The target was a DUF503 domain-containing protein from Syntrophomonadaceae, or possibly one domain of it: MEVIIMYILYGSANIYLPYSSSLKDKRKIIQSIIARIRKRFNISIAEVEFNDLRQRGKLGFAAVAASYGEAELFLTSIKEVLDLHLDDIEITDFDYKILS

The starting binder was a nanobody: QVQLQESGGGLVQAGGSLRLSCAASGNTSNIWYMGWYRQAPGKEREFVAGIVGDRYTAYADSVKGRFTISRDNAKNTVYLQMNSLKPEDTAVYYCAVLKEDEGYGPTNPKYWGQGTQVTVSS

Backbone model:
């Protein structure tokens, strides 16, 4: 019998990019968001859907946390980075789960 | 290089309030996270509250609804308003921060203050 004391955060963010006119434009914005999040903590994050659409993207993410509070901080950091890009994007959906 | 100084601790009766402050100085560029942690005698240090940027917050379950973290936008200063204090809140309270590109996370922050004692009597 083994007791696991950890939390797994995973989820996704759907984004709309109203001013993106090409896949290159979208990928530049997506890469900027991902790079900023990665500067803060180790997380698995990538564009997981709508890769061929120039004005839509879905970012999938997952992280391990030692506490529920830390998992919430990962969520809040992702949200804050997205908010820093609101001139370029609109967040249309944000779903997550925290498993223990 | 970041130096942190906590203040505002003390002795208070149960049900009372205290406000902790933590001022960051030194190389404070790229601070993205400021948080409060506490350690009671004989216990491990635990997360209390954290703030990302200037408004995204998270709290330990034991303090939700009673404690509020906030940050002064004009200063690298974080506050912890502690209301409805209970004897189990008695601990040394530590401020901690994280900077981008240093590989640490809220579970193990890199920069710590010296701590301020909070004692809640019944």
């Amino acid at each position: 019998m083994e007791v696991i004391i950890m939390y797994i955060l995973y989820g996704s963010a759907n984004i709309y990019l109203p001013y993106s006119s090409s896949l290159k434009d979208k990928r530049k914005i997506i890469q900027s968001i991902i790079a900023r999040i990665r500067k803060r903590f180790n997380i698995s994050i990538a564009e997981v859907e709508f890769n061929d659409l120039r004005q839509r993207g879905k970012l999938g993410f997952a992280a391990v946390a030692a506490s529920y509070g830390e998992a919430e901080l990962f969520l809040t950091s992702i949200k804050e980075v997205l908010d820093l890009h609101l001139d370029d994007i609109e967040i249309t959906d944000f779903d997550y789960k925290i498993l223990s | 290089q970041v130096q942190l100084q906590e203040s505002g601790g003390g002795l208070v009766q149960a049900g009372g309030s205290l406000r902790l402050s933590c001022a960051a100085s030194g190389n404070t560029s790229n601070i993205w996270y400021m948080g409060w942690y506490r350690q009671a005698p004989g216990k491990e240090r635990e997360f209390v509250a954290g703030i990302v940027g200037d408004r995204y917050t998270a709290y330990a379950d034991s303090v939700k609804g009673r404690f509020t973290i906030s940050r002064d936008n004009a200063k690298n200063t974080v506050y912890l308003q502690m209301n409805s204090l209970k004897p189990e809140d008695t601990a040394v309270y530590y401020c901690a921060v994280l900077k981008e590109d240093e590989g640490y996370g809220p579970t193990n922050p890199k920069y710590w203050g010296q701590g301020t004692q909070v004692t809640v009597s019944s």

The site lay mostly on the target's helices. Its hydrophobic Leu73 was covered by the binder's Tyr33, Phe47, Ala58 and Pro106. On one side, the target's basic Arg36, Lys39 and Arg40 met the nanobody's CDR3 loop. On the other, the target's Thr76, Ser77, Lys79, Glu80 and Asp83 met CDR2. Numbering runs sequentially along each chain, with no antibody scheme applied.

Nothing was measured in a lab: the structures and the effect of every edit were computed. A script chose the edits, and each variant was built on and compared with the best design so far, called the current lead.

Introduced into the starting binder, D101Y in CDR3 was a neutral change for predicted binding. Asp101 had rested against the target's Lys39, with a hydrogen bond joining their backbones. Tyrosine kept the packing but lost that bond, and the binder's Glu100 lost its packing against the target's Lys39 and Arg40. These details appeared dispensable, and the starting design remained the current lead.

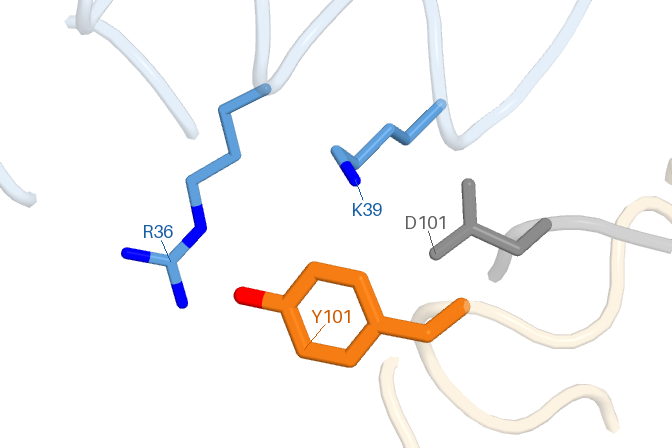
D101Y beside the target's Arg36 and Lys39, with the old side chain in gray, the new one in orange and target residues in blue. Dashes in these pictures mark polar contacts in a single prediction; the text follows the consensus of the predictions, so the two can differ.

With T107R, also in CDR3, predicted binding stayed put. Thr107 had made a hydrogen bond to the target's Glu70. Arginine might seem a natural partner for that acid, but it lay against the target's Ala66 and formed no salt bridge. The edit was not kept.

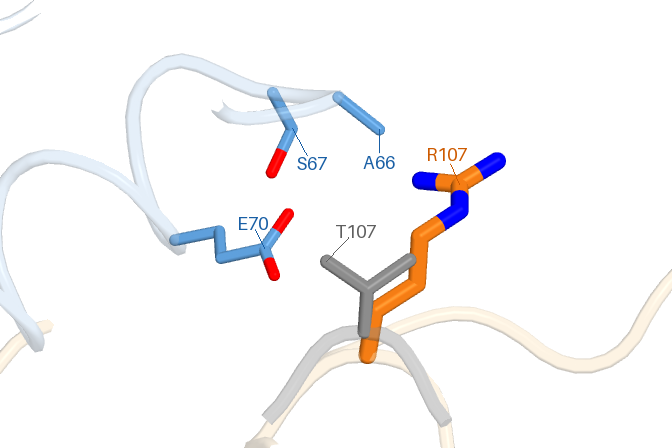
T107R with the target's Ala66, Ser67 and Glu70.

The variant carrying Y56I in CDR2 was predicted to underperform the current lead by a wide margin and was discarded. Tyr56 had stretched across the target's Thr76, Lys79, Glu80 and Asp83, hydrogen bonding to Asp83. With isoleucine, the binder could no longer be placed reliably. A short, branched side chain probably replaced neither the ring's broad face nor its polar tip.

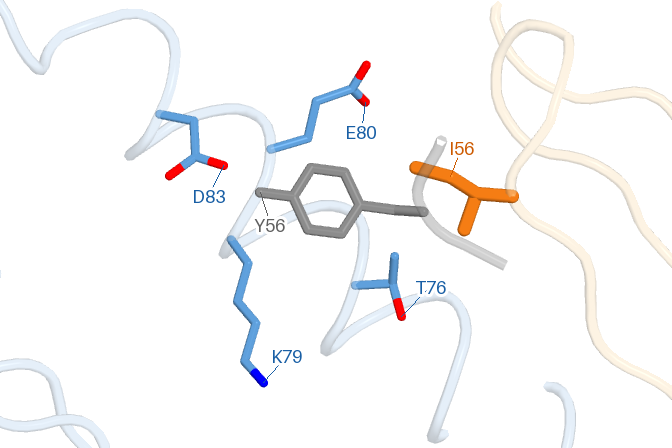
Y56I with the target's Thr76, Lys79, Glu80 and Asp83.

Introduced together, Y56H and T107Y were neutral for modelled binding. His56 still lay against the target's Thr76, Lys79 and Glu80 and hydrogen bonded to Asp83, while Tyr107 traded threonine's hydrogen bond to the target's Glu70 for packing. Neither edit was retained, but the contrast with isoleucine suggested that a flat ring with a polar group suited position 56.

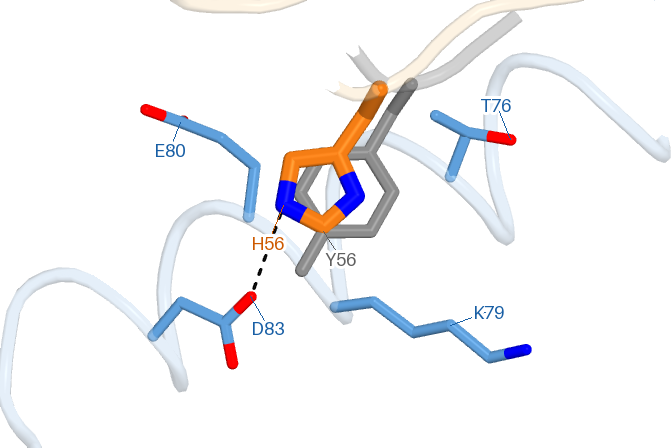
Y56H with the target's Thr76, Lys79, Glu80 and Asp83.

With G50L in CDR2, predicted binding went down, so glycine stayed. Gly50 had only grazed the target's Leu73, and the leucine variant gave no trustworthy arrangement of the complex. Pairing two leucines is often favorable, but other binder side chains already surrounded Leu73, and there may have been no room for more bulk.

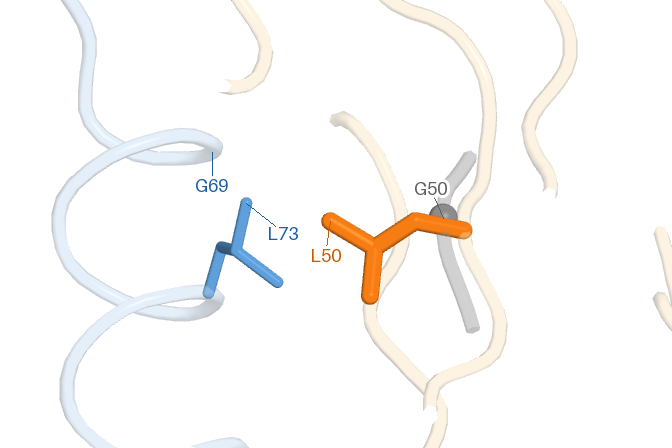
G50L with the target's Gly69 and Leu73.

When Y59D in CDR2 was assessed, the binder was predicted to perform like the current lead. Tyrosine and aspartate alike made only glancing contact with the target's Glu72. The position was probably too peripheral for either the lost ring or the meeting of negative charges to matter much. The edit was set aside.

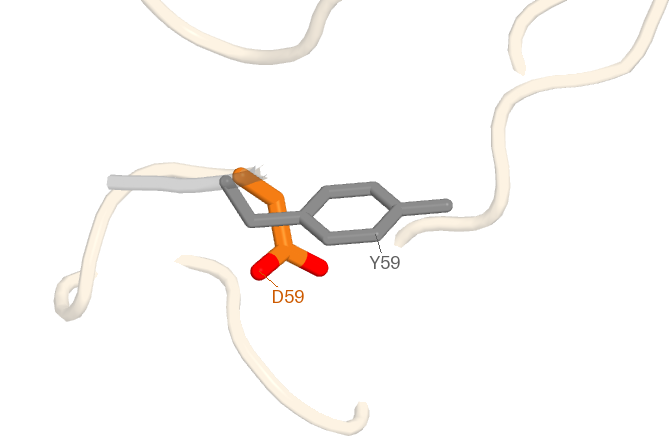
Y59D, with no target residue close enough to be drawn.

V52T in CDR2 was a neutral change for computed binding. Val52 had nestled against the target's Thr76, Ser77 and Glu80. Threonine, which has nearly the same shape, preserved those contacts and added a hydrogen bond to Thr76. That bond may only have repaid the cost of taking a hydroxyl out of water. The current lead kept its valine.

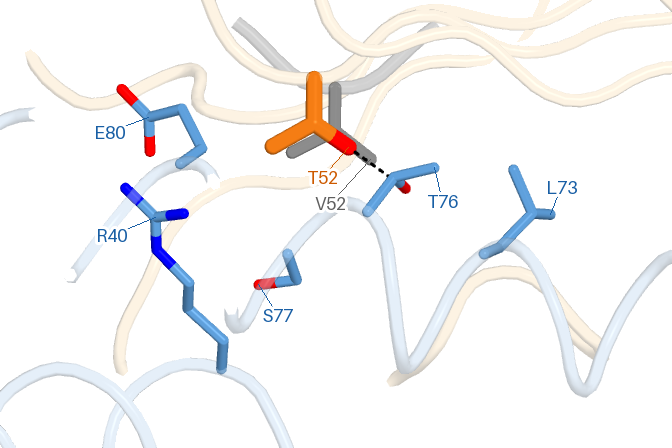
V52T with the target's Arg40, Leu73, Thr76, Ser77 and Glu80.

With V52I in CDR2 and E100I in CDR3, predicted binding fell sharply, and both edits were dropped. No dependable model of the complex emerged. One isoleucine enlarged a side chain already fitted against the target's helix, and the other removed the charge behind Glu100's salt bridges to the target's Arg36 and Arg40. Crowding, lost charge pairing or both could have been responsible.

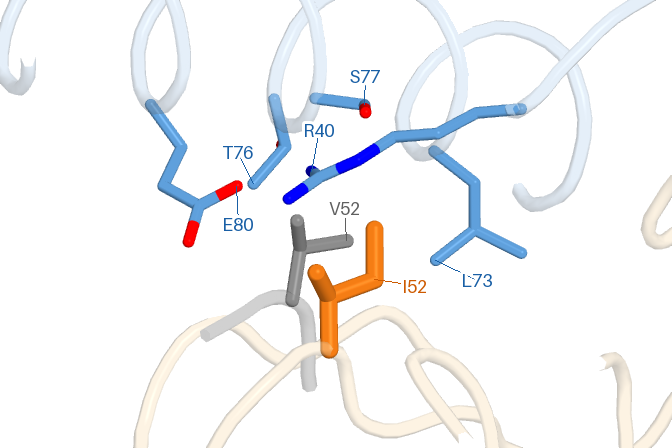
V52I with the target's Arg40, Leu73, Thr76, Ser77 and Glu80.

A variant combining N30G in CDR1 with D54S in CDR2 performed like the current lead in the predictions. Neither position touched the target consistently before or after, which fitted the lack of effect. Although the binder's Thr107 gained packing against the target's Glu70, the starting design stayed in place.

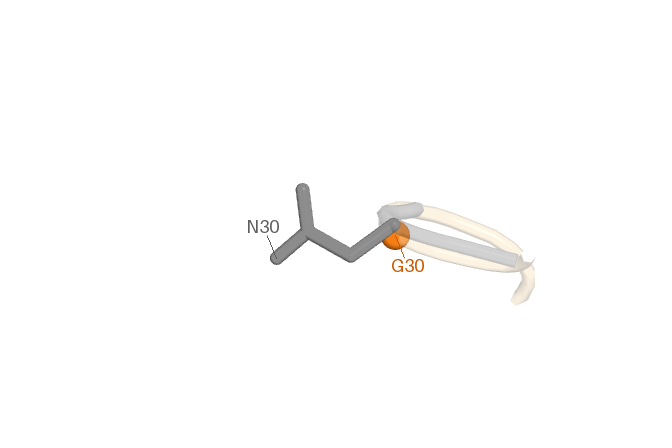
N30G, with no target residue near enough to show.

Introduced into CDR1, Y33A was an improvement for predicted binding, and this variant became the current lead. Tyr33 had leaned on the target's Leu73, whereas alanine made no lasting contact. Elsewhere, the binder's Val52 gained packing against Leu73 and lost it against Thr76, and its Phe47 and Pro106 picked up the target's Glu70. Removing the bulky ring may have let the surrounding surface settle more comfortably on the helix.

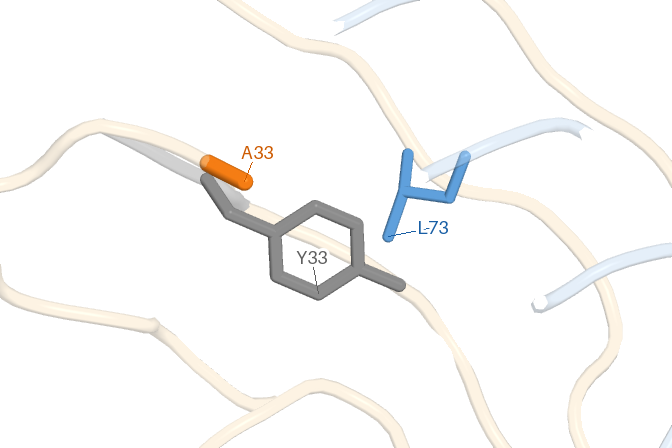
Y33A with the target's Leu73.

With P109L in CDR3 added to Y33A, predicted binding went up, and the edit was carried forward. Neither proline nor leucine at 109 held a steady contact with the target, and the binder's Pro106 lost its packing against the target's Glu70, Leu73 and Phe74. The contacts did not explain the gain, though replacing a rigid proline could have changed the shapes available to the loop.

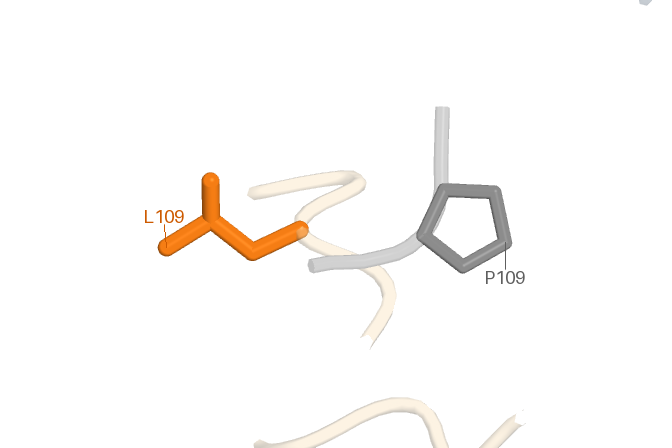
P109L, with the old binder laid onto the new pose and no target residue close enough to be drawn.

When D101W was assessed, the binder was predicted to match the current lead. Tryptophan preserved Asp101's backbone hydrogen bond to the target's Lys39 and added packing there, while the binder's Glu102 gained a salt bridge to the same lysine. As with tyrosine earlier, a large ring at this position brought no apparent advantage, and it was not adopted.

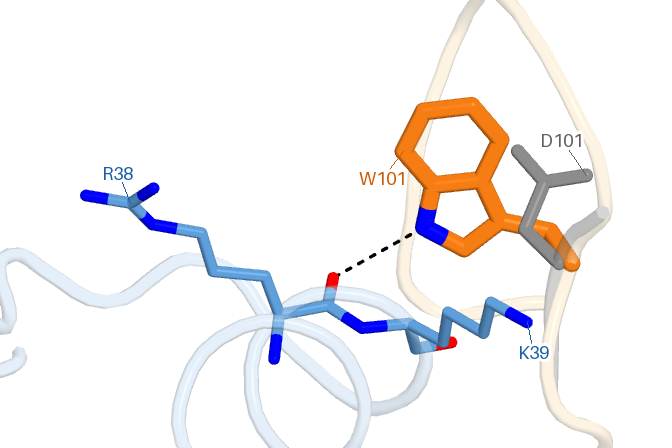
D101W with the target's Arg38 and Lys39.

P106L in CDR3 made a neutral change to modelled binding. In the current lead, Pro106 no longer engaged the target consistently, and leucine did not either. Its extra hydrophobic surface presumably found nothing on the target to cover, and proline stayed.

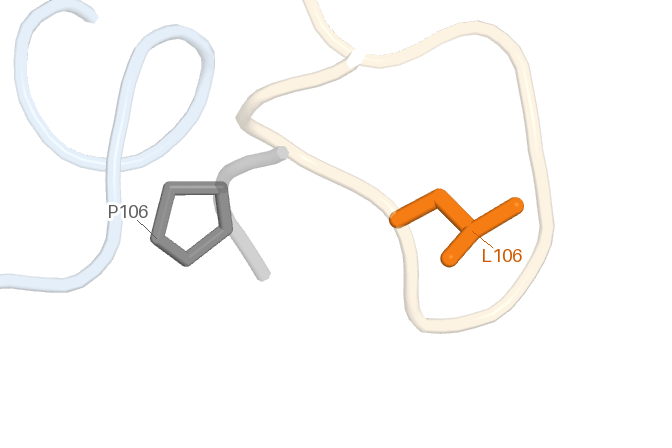
P106L, with the old binder overlaid on the new pose and no target residue near enough to show.

With W32P in CDR1, predicted binding went down, and the edit was rejected. In the current lead, Trp32 spanned the target's Arg40, Phe41, Leu73, Phe74 and Ser77, of which proline reached only Arg40. The binder's Leu98 gained contact with Arg40 and Phe41, but this apparently could not replace a broad aromatic ring linking the basic patch to the hydrophobic center.

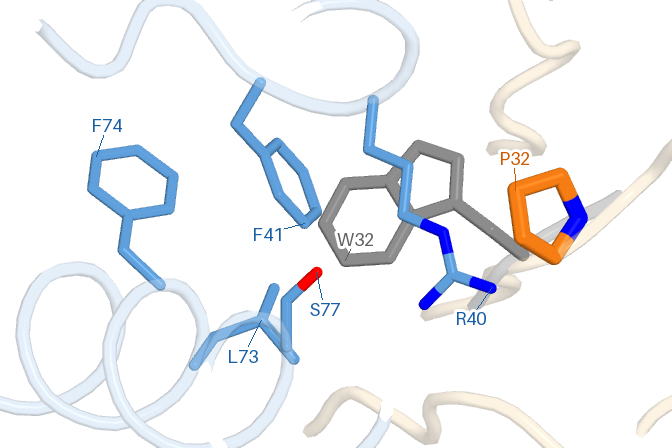
W32P with the target's Arg40, Phe41, Leu73, Phe74 and Ser77.

The variant pairing V52K in CDR2 with N108D in CDR3 was predicted to fall far below the current lead and went no further. Val52 had sat against the target's Leu73, Thr76, Ser77 and Glu80, and Asn108 against its Phe41. After the edits, the binder's placement was too uncertain to read contacts. Each put a charge beside hydrophobic surface, a plausible cost, but their effects could not be separated.

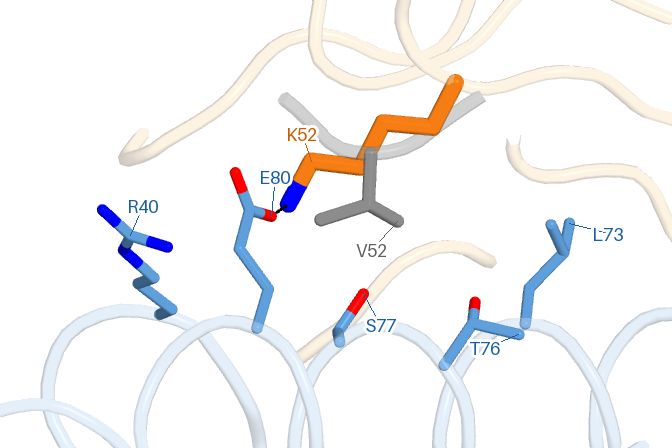
V52K with the target's Arg40, Leu73, Thr76, Ser77 and Glu80.

Introduced into the current lead, Y56N was a setback for predicted binding, so tyrosine was retained. Asparagine touched only the target's Thr76, giving up Lys79, Glu80 and the hydrogen bond to Asp83. The binder's Phe47 also lost its packing against the target's Leu73. Read alongside isoleucine and histidine, this suggested that position 56 needed a ring's reach as well as polarity.

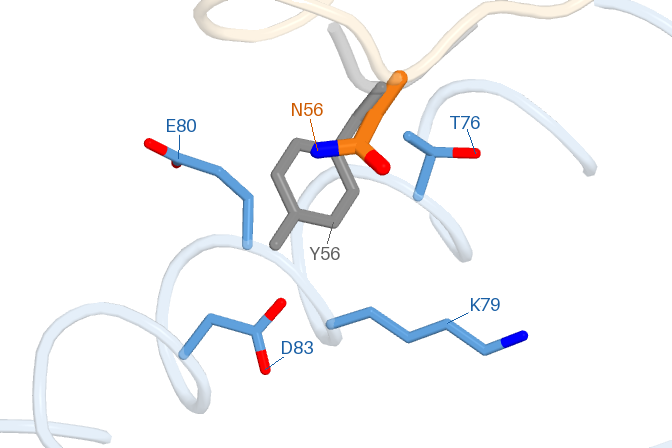
Y56N with the target's Thr76, Lys79, Glu80 and Asp83.

With G53S in CDR2 and D101G in CDR3, predicted binding went up, and both edits joined the current lead. Gly53 had merely brushed the target's Glu80, whereas serine packed against it. Gly101 kept the hydrogen bond to the target's Lys39, which ran between backbones and required no side chain. The added packing or a more flexible CDR3 could have helped, but neither edit was tried alone.

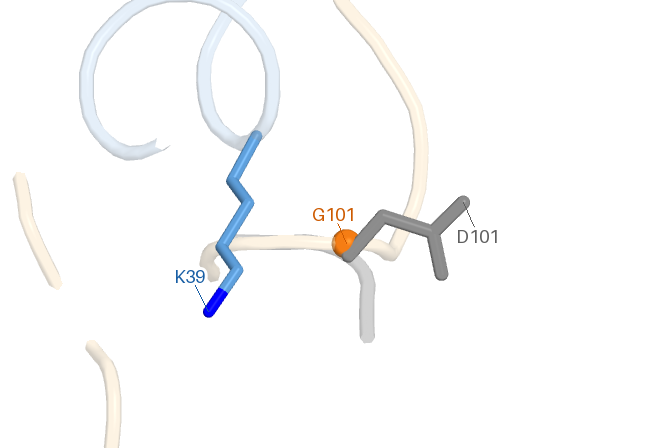
D101G with the target's Lys39.

The best design overall carried Y33A, G53S, D101G and P109L. It had a confidently modelled interface and was predicted to bind far better than the start: QVQLQESGGGLVQAGGSLRLSCAASGNTSNIWAMGWYRQAPGKEREFVAGIVSDRYTAYADSVKGRFTISRDNAKNTVYLQMNSLKPEDTAVYYCAVLKEGEGYGPTNLKYWGQGTQVTVSS

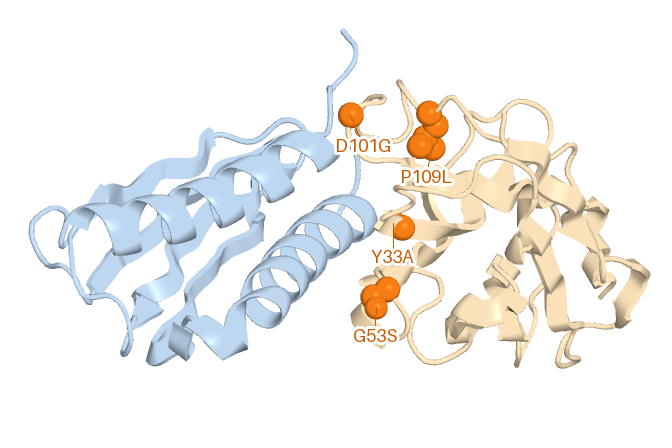
The whole final complex, with the target in pale blue, the binder in pale orange and side chains that differ from the start as orange spheres.

For this target, the predictions favored a binder anchored by aromatic side chains at positions 32 and 56. Trp32 covered the target's Arg40, Phe41, Leu73 and Ser77, while Tyr56 lay along the helix and hydrogen bonded to the target's Asp83. Histidine was tolerated at 56 in a paired edit. Around these anchors, small binder residues did well: alanine at 33, glycine at 50, valine or threonine at 52 and, together with Gly101, serine at 53.

The binder's Phe47 and Ala58 covered the target's Leu73, and its Lys64 paired with the target's Glu72, although these positions were never varied. The binder's acidic Glu100 complemented the target's Arg36 and Arg40, while position 101 met Lys39 through its backbone and accepted very different residues. Leucine was favored over proline at 109 without any steady contact.

The predictions argued against losing the ring at 32 or 56 and against adding bulk at 50. Less certainly, since the evidence came from paired edits, they also argued against enlarging or charging position 52, removing the acid at 100, or placing one at 108 beside the target's Phe41.